The target is a predicted nuclease of the RNase H fold, HicB family, from Methylobacteriaceae.

Target sequence: MQGYIAIIQPPDSSGEYAVVFPDVPGCASCGETFASAVEAGREALSLHLGSMRADGEALPVARSYETILADPDWAEERQGATLQLITPRALTGERVRVNITIDKGLLRQADEAAQARGLTRSGLIEDALAATIGA

Starting nanobody, numbered sequentially like the target: EVQLVESGGGTVQPGGSLRLSCEVSGTSSIFIFMGWDRQAPGKQRELVATIFSSGGTEYADSVKGRFAISRDKDKNTVYLEMNNLKPEDTAVYYCDVKLISRGRLKISDSWGQGTQVTVSS

Predicted structure:
Amino acid sequence: MQGYIAIIQPPDSSGEYAVVFPDVPGCASCGETFASAVEAGREALSLHLGSMRADGEALPVARSYETILADPDWAEERQGATLQLITPRALTGERVRVNITIDKGLLRQADEAAQARGLTRSGLIEDALAATIGA
Amino acid sequence: EVQLVESGGGTVQPGGSLRLSCEVSGTSSIFIFMGWDRQAPGKQRELVATIFSSGGTEYADSVKGRFAISRDKDKNTVYLEMNNLKPEDTAVYYCDVKLISRGRLKISDSWGQGTQVTVSS
Repeated sequence: MQGYIAIIQPPDSSGEYAVVFPDVPGCASCGETFASAVEAGREALSLHLGSMRADGEALPVARSYETILADPDWAEERQGATLQLITPRALTGERVRVNITIDKGLLRQADEAAQARGLTRSGLIEDALAATIGA
Repeated sequence: EVQLVESGGGTVQPGGSLRLSCEVSGTSSIFIFMGWDRQAPGKQRELVATIFSSGGTEYADSVKGRFAISRDKDKNTVYLEMNNLKPEDTAVYYCDVKLISRGRLKISDSWGQGTQVTVSS
């Protein structure tokens, strides 16, 4: 899968890391730790690119680390940030509908966590499954 | 500074419809999510509907099938179509956004002033 450079800013007043992708406009995520922000970024990237593929759109061109590092349009965002290559999840790309039964209280907590990370319910569930099985 | 302008509230009969809008302005920003919360008198504030940057949507169980959230891709505007309104939908509805601002990539959570929705016979 084509990877994209993310700019990851450490927390300021919000207490959360911010993740944006210079080459994938409108794709963003956050997290309370560096690791959770990176995983939310991978999920957001995967969903964004998946939506583009479903709509028949060409995927954005992924520029190199060196090109992004030198891009003056992103100079301010890079201050104090980590630049990291993030690869979309290597899922099948085909979505299937499943029915599951989950504890009501846990599901409410999951929805709140998904919203906080900028994810859908399905996105959070897929992330949790992938993490659990080592994918 | 991010500015949120909510509109579309009002009084309707049970079974009626309203469309709320929230226009977000004031900076170049990348949305993590946009959405609506509501608070009825004497009750806790609750999530109603959320739309994420990926286009995914989530709804509270109490409004599923009756409410639809959407956004205008050409504007920074989020909408809530509310159909088959019931007295229990009476509340102040707040626009809720989470953004990352260009520059230092500051994350901000912003809430509107609220718009009143009243469903009464």

All structures and binding effects described here come from computer prediction, not from laboratory tests.

Q: Assume Ser29Gly+Gly56Val is introduced into the nanobody. Is binding predicted to drop?

A: No, it is predicted to rise, and this becomes the working design. Position 29, in CDR1, has no steady target contact either way. In CDR2, Gly56 only grazes target Thr120, whereas valine packs against both Thr120 and Leu47 of the target. Binder Ser53 also gains a hydrogen bond to the backbone of target Gly26. The added packing is a plausible cause, though the two replacements are not tested separately.

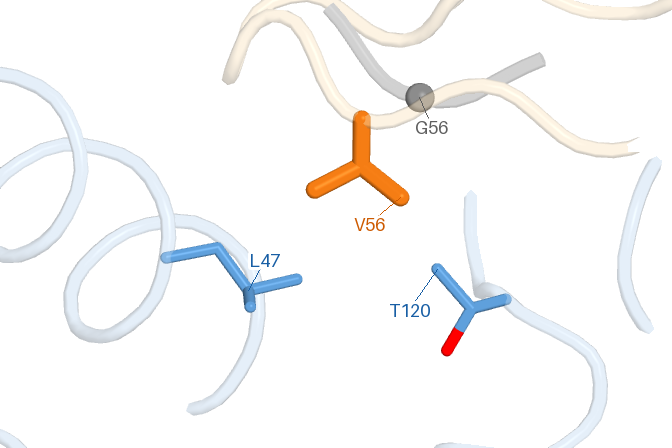
Gly56Val beside target Leu47 and Thr120, with the old side chain gray, the new one orange and target residues blue. The close-ups each come from a single predicted structure, whose polar contacts are dashed; the text follows the consensus of the predictions, so the two can differ.

Q: Is the Phe52Trp+Gly103Asn variant expected to bind worse than the working design?

A: No, about equally, and the working design stays. In CDR2, Phe52 packs against target Gly118, Leu119 and Thr120, while tryptophan finds no steady partner. In CDR3, Gly103 hydrogen-bonds through its backbone to target Glu77, while asparagine merely brushes Glu76. Either the lost contacts matter little or new ones, such as binder Arg104 against target Glu76, make up for them.

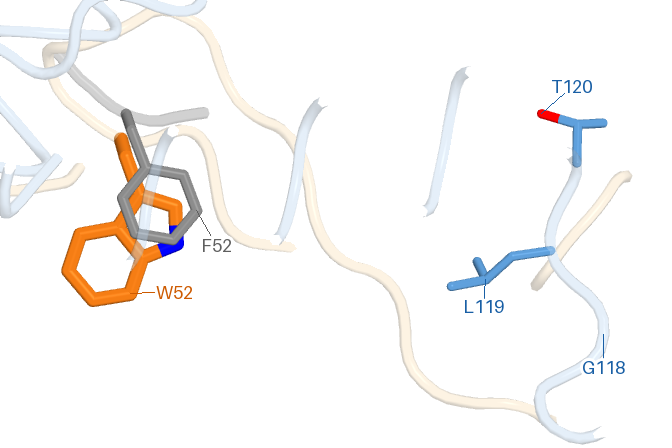
Phe52Trp with target Gly118, Leu119 and Thr120.

Q: Consider Ile100Phe+Leu105Glu. Does it raise, lower or preserve predicted binding?

A: It lowers it, so the pair is dropped. Both positions lie in CDR3. Phenylalanine keeps Ile100's contacts with target Ala18 and Val20 and adds Ala28. Glutamate trades Leu105's packing on target Ile7, Gln9, Val20 and Glu77 for a hydrogen bond to Ser13, and the binder shifts. A charge probably suits this largely nonpolar patch poorly, although the bulkier ring may also contribute.

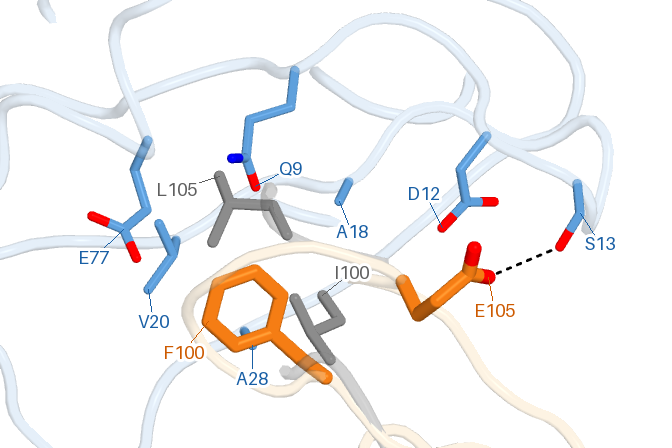
Ile100Phe+Leu105Glu with target residues including Ser13, Ala18, Val20 and Ala28.

Q: Assume Gly103Arg is introduced. Is binding predicted to drop?

A: No, it is predicted to stay level, and Gly103 is retained. Arginine preserves the backbone hydrogen bonds to target Glu77 and adds packing and a salt bridge with Glu76. An exposed salt bridge often gains little over contact with water, which may explain the tie.

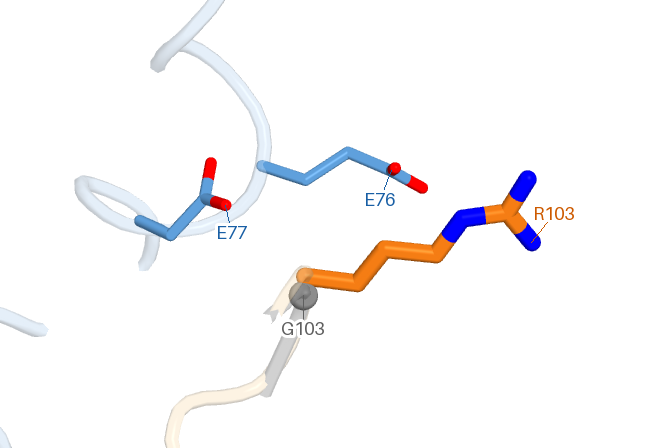
Gly103Arg with target Glu76 and Glu77.

Q: Is the Ile30Asn+Ile107Tyr variant expected to bind worse?

A: Yes, far worse, and it is set aside. Ile30, in CDR1, rests on target Val20, Gly26 and Ala28. Asparagine keeps Val20 and hydrogen-bonds to the Gly26 backbone, but loses Ala28. In CDR3, Ile107 packs against target Glu16 and Ala18, where tyrosine makes no lasting contact. Binder Arg102 also loses its hold on target Asp73, Trp74 and Glu77. Weaker nonpolar packing in both loops may be responsible.

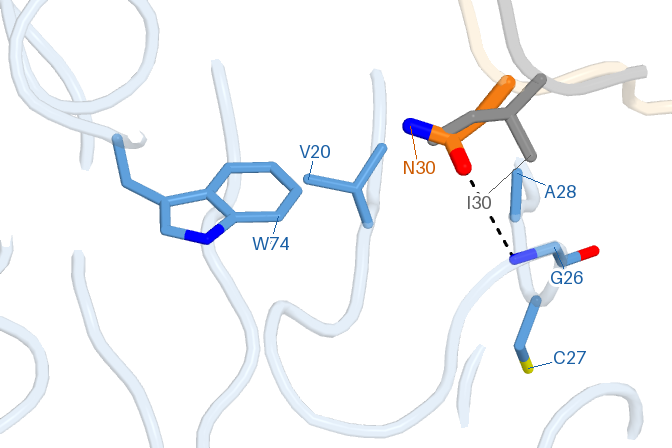
Ile30Asn near target Val20, Gly26 and Ala28.

Q: Consider Thr50Leu+Ser53Leu. Does it raise, lower or preserve predicted binding?

A: It lowers it, leaving the working design unchanged. In CDR2, Thr50 only skims target Gln115, and leucine there has no steady contact. Ser53 hydrogen-bonds to the backbone of target Gly26, whereas leucine simply leans on that residue. A backbone polar group may be better served by a small hydrogen-bonding partner than by a hydrocarbon.

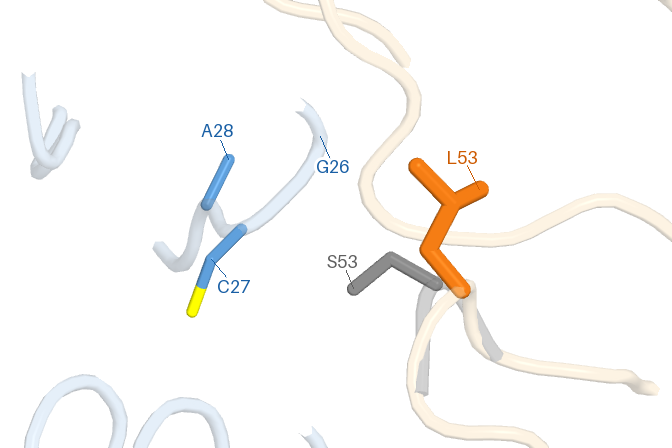
Ser53Leu near target Gly26, Cys27 and Ala28.

Q: Assume Ile32Val+Ile107Val is introduced. Is binding predicted to drop?

A: Yes, it is predicted to drop, so both isoleucines stay. Ile32, in CDR1, lies against target Ala28, Ser29, Cys30 and Gly118, and valine reaches only the first two. Val107 loses target Glu16 and Ala18, and the binder settles in a different position. Each replacement removes just one carbon, which suggests that reach matters at one or both sites.

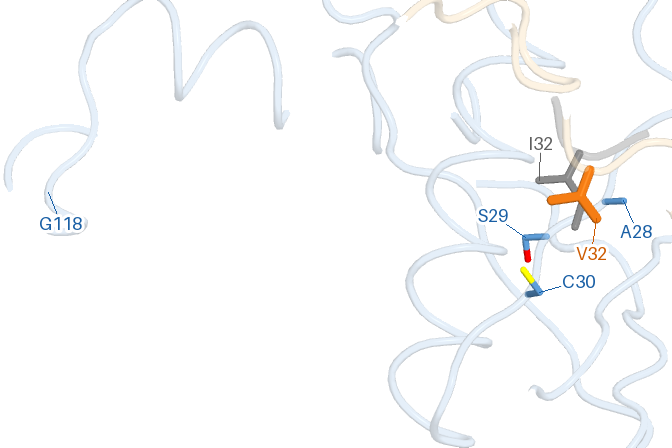
Ile32Val with target Ala28, Ser29, Cys30 and Gly118.

Q: Is the Ile32Arg+Lys106Arg variant expected to bind worse?

A: Yes, far worse, and it is discarded. Arg32 keeps target Ser29 and hydrogen-bonds to the Gly118 backbone, but gives up the packing on Ala28 and Cys30. At position 106, in CDR3, lysine and arginine alike only graze target Asp12. The likelier culprit is therefore the long, charged side chain at 32, where isoleucine covers small, uncharged target residues.

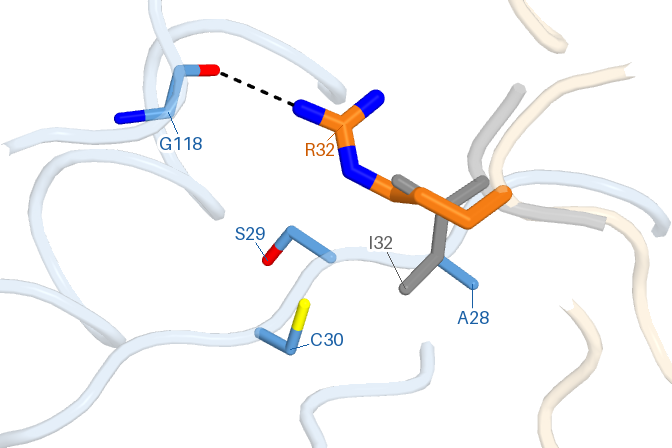
Ile32Arg with target Ala28, Ser29, Cys30 and Gly118.

Q: Consider Phe52Pro+Ile100Leu. Does it raise, lower or preserve predicted binding?

A: It lowers it, and neither replacement is kept. Proline loses Phe52's contacts with target Gly118, Leu119 and Thr120. Leu100 keeps target Ala18 but loses Val20, as does binder Ile30. Since the tryptophan variant loses the same position 52 contacts without a net cost, poorer coverage of Val20 or proline's constraint on the backbone seems a better explanation.

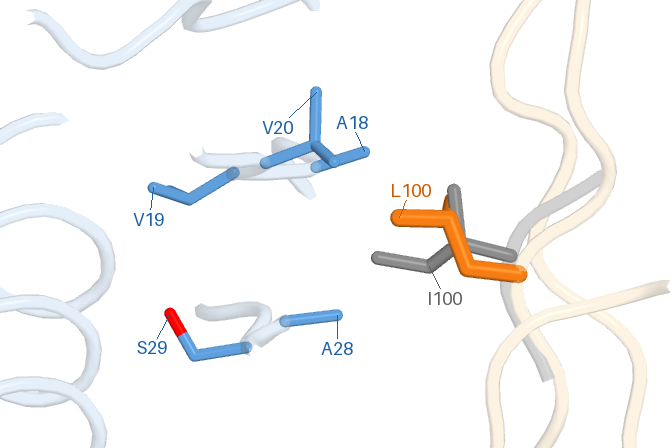
Ile100Leu near target Ala18, Val20 and Ala28.

Q: Assume Ser53Thr+Ile100Trp is introduced. Is binding predicted to drop?

A: Yes, a drop is predicted, and the working design stands. Threonine loses Ser53's hydrogen bond and hardly reaches target Gly26. Trp100 leaves target Ala18, packs against Val20, Ala28, Trp74 and Glu77, and hydrogen-bonds to Gln9. However, the binder moves and its Ile30 comes off target Val20. The large ring may win its contacts at the expense of its neighbors' fit.

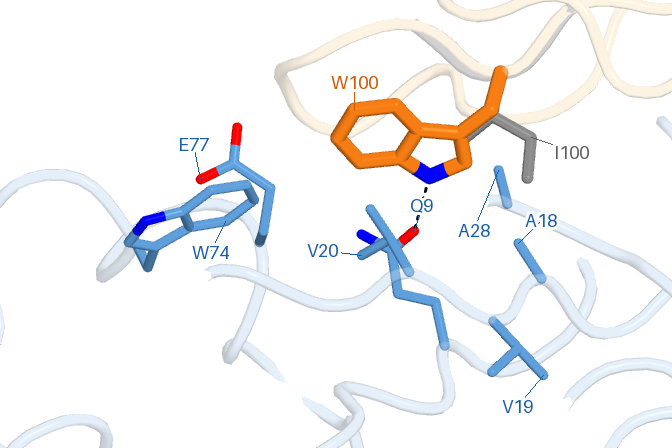
Ile100Trp with target residues including Gln9, Val20, Trp74 and Glu77.

Q: Is the Phe33Asn variant expected to bind worse?

A: No, about equally, so Phe33 remains. This CDR1 residue packs against target Gln115, and asparagine makes no steady contact in its place. Binder Ser53 meanwhile gains a hydrogen bond to the backbone of target Ala28. The Gln115 contact appears dispensable.

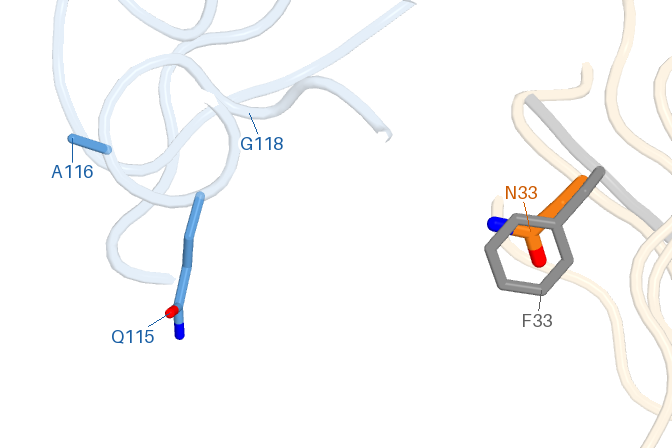
Phe33Asn near target Gln115, Ala116 and Gly118.

Q: Consider Ile32Met. Does it raise, lower or preserve predicted binding?

A: It lowers it, so Ile32 stays. Methionine still covers target Ala28, Ser29 and Cys30 but loses Gly118. CDR3 contacts also rearrange, with binder Leu105 leaving target Ile7. Because this replacement is made alone, it shows that a nonpolar side chain is not enough here. Isoleucine's compact, branched shape probably matters too.

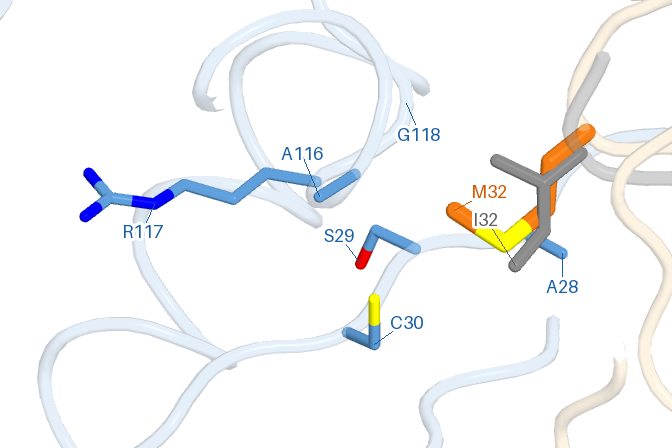
Ile32Met near target Ala28, Ser29, Cys30 and Gly118.

Q: Assume Ile32Phe+Phe33Trp is introduced. Is binding predicted to drop?

A: Yes, it is predicted to drop sharply, and the pair is rejected. Ile32 normally meets target Ala28 through Cys30 and Gly118, and Phe33 meets Gln115. With both enlarged, the binder cannot be placed reliably, so there are no new contacts to interpret. Crowding in CDR1 is possible but remains a guess.

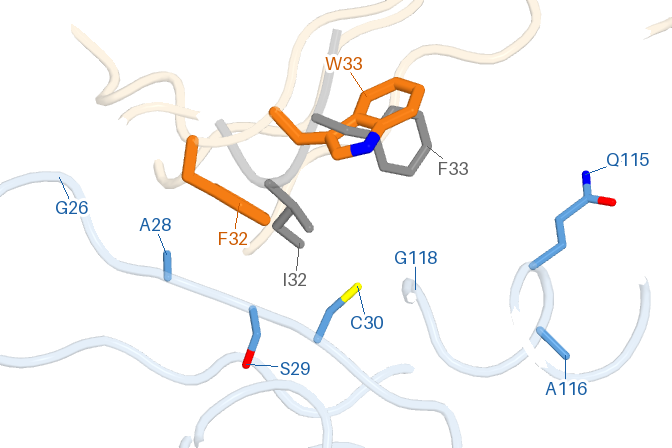
Ile32Phe+Phe33Trp with target residues including Ala28, Cys30 and Gln115.

Q: Is the Ile32Gln+Arg102Tyr variant expected to bind worse?

A: Yes, worse, and it is not carried forward. Gln32 retains target Ser29 and Cys30 but loses Ala28 and Gly118. In CDR3, Arg102 hydrogen-bonds to the backbone of target Asp73, packs on Trp74 and Glu77, and forms a salt bridge with Glu77. Tyrosine keeps only Trp74. Both the poorer fit at 32 and the missing charge beside acidic residues could contribute.

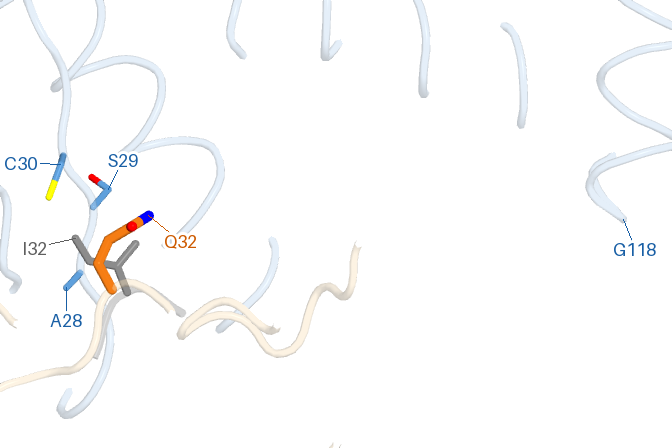
Ile32Gln with target Ala28, Ser29, Cys30 and Gly118.

Q: Consider Lys106His+Ile107Thr. Does it raise, lower or preserve predicted binding?

A: It lowers it, so the working design holds. Histidine loses Lys106's faint contact with target Asp12, and threonine loses Ile107's packing on Glu16 and Ala18. Binder Leu105 takes over those two partners, while Arg102 lets go of target Asp73, Trp74 and Glu77. As a similar rearrangement accompanies Tyr107, Ile107 may help hold the whole loop in place.

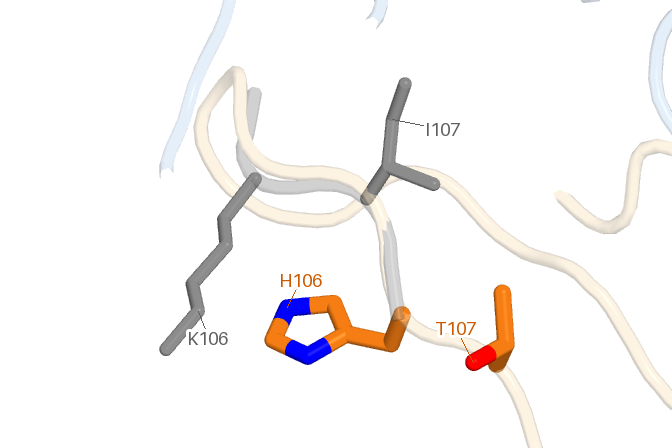
Lys106His+Ile107Thr, with the old binder overlaid on the new pose and no target residue near enough to draw.

Q: Assume Ser54Gly+Val56Arg is introduced. Is binding predicted to drop?

A: No, it is predicted to rise, giving a new working design. In CDR2, Ser54 packs on target Leu47, whereas glycine lightly touches Ala44, Leu47 and His48. Arg56 exchanges valine's contacts with target Leu47 and Thr120 for packing and a salt bridge with Glu43. Binder Ser53 gains a hydrogen bond to the backbone of target Ala28, and framework Lys73 pairs with target Asp55. Glycine may let the loop settle against this helix while arginine matches its charge, but their shares cannot be separated.

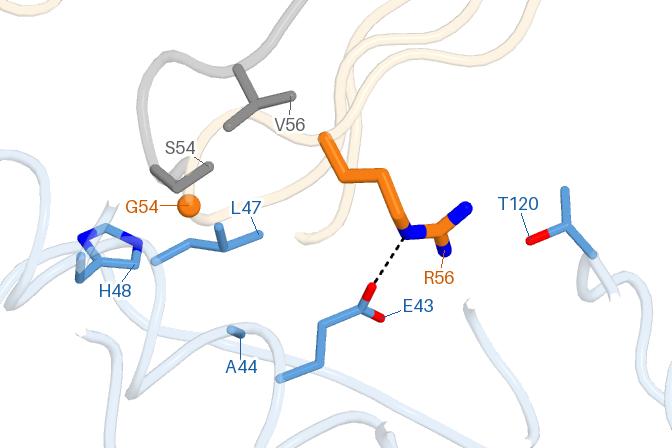
Ser54Gly+Val56Arg with target residues including Glu43, Ala44, Leu47 and His48.

Q: Is the Asp109Arg variant expected to bind worse?

A: No, better, and it joins the working design. Neither side chain at this CDR3 position touches the target steadily, so contacts do not explain the gain. In the starting design Asp109 lies near target Glu16, and reversing its charge may favor this acidic surface from a distance.

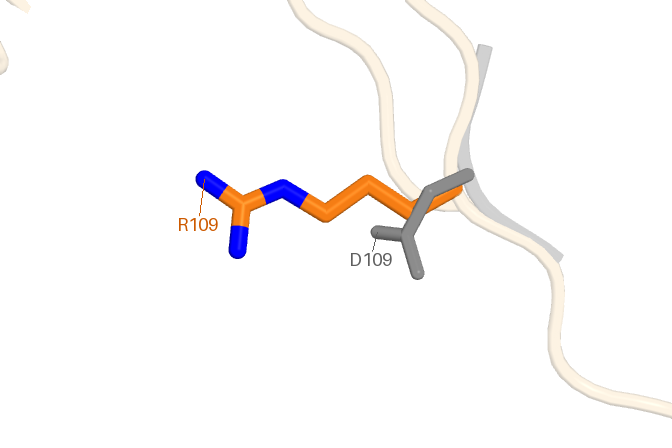
Asp109Arg, with no target residue near enough to draw.

Q: Consider Gly54Ser+Ile107Arg. Does it raise, lower or preserve predicted binding?

A: It lowers it greatly, and the pair is dropped. Ser54 packs on target Ala44 and Leu47. Arg107 keeps isoleucine's partners, target Glu16 and Ala18, and adds others, including a salt bridge with Asp12 and hydrogen bonds to the Pro10 and Glu16 backbones. Yet binder Ser53 loses its bond to target Gly26, Arg56 its packing on Glu43, and Leu105 its contact with Ile7. The local gains seem to disturb the wider fit.

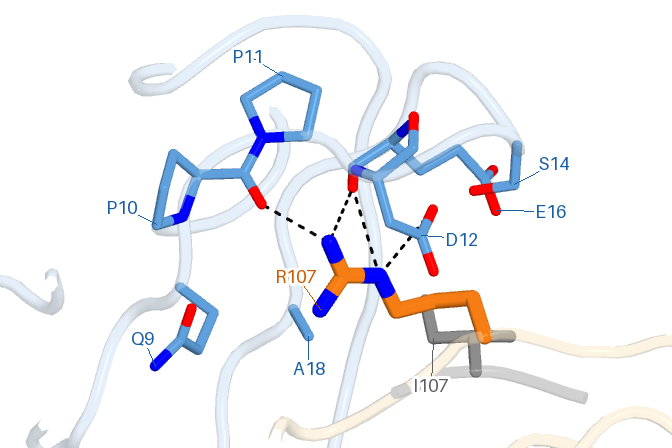
Ile107Arg with target residues including Pro10, Asp12, Glu16 and Ala18.

The best design overall carries Ser29Gly+Ser54Gly+Gly56Arg+Asp109Arg. It is predicted to bind far better than the starting nanobody, with a confidently modelled interface.

Final sequence: EVQLVESGGGTVQPGGSLRLSCEVSGTSGIFIFMGWDRQAPGKQRELVATIFSGGRTEYADSVKGRFAISRDKDKNTVYLEMNNLKPEDTAVYYCDVKLISRGRLKISRSWGQGTQVTVSS

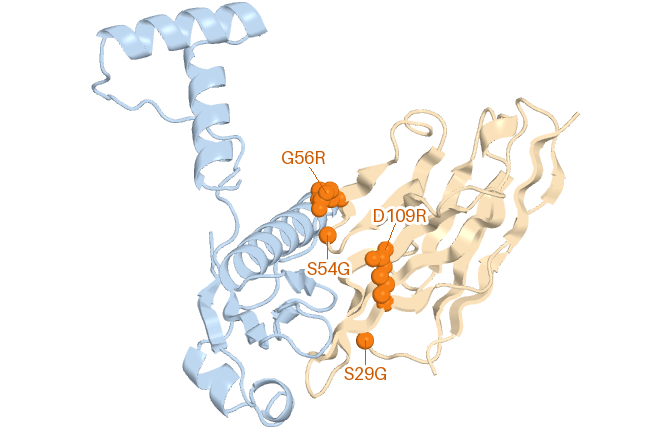
The final complex, with the target pale blue, the binder pale orange and side chains that differ from the start as orange spheres.

The predictions favor a core of medium-sized aliphatic side chains on the target's strands. Binder Ile30, Ile32, Ile100, Leu105 and Ile107 together cover target Ile7, Ala18, Val20 and Ala28 through Cys30. Every variant that alters one of them fares worse, though only Ile32 is tested alone.

Around that core, the predictions favor positive charges facing acidic residues: binder Arg56 with target Glu43, Lys73 with Asp55, Lys98 with Glu16, and Arg102 with Glu77, plus arginine over aspartate at 109. Small residues appear to suit binder positions 53 and 54, with serine bonding to the target backbone and glycine beside the helix. Binder positions 33 and 103 tolerate the replacements tried without benefiting.

What to avoid, by these predictions, is shortening the core side chains or making them aromatic, polar or charged, even when the replacement brings new contacts of its own.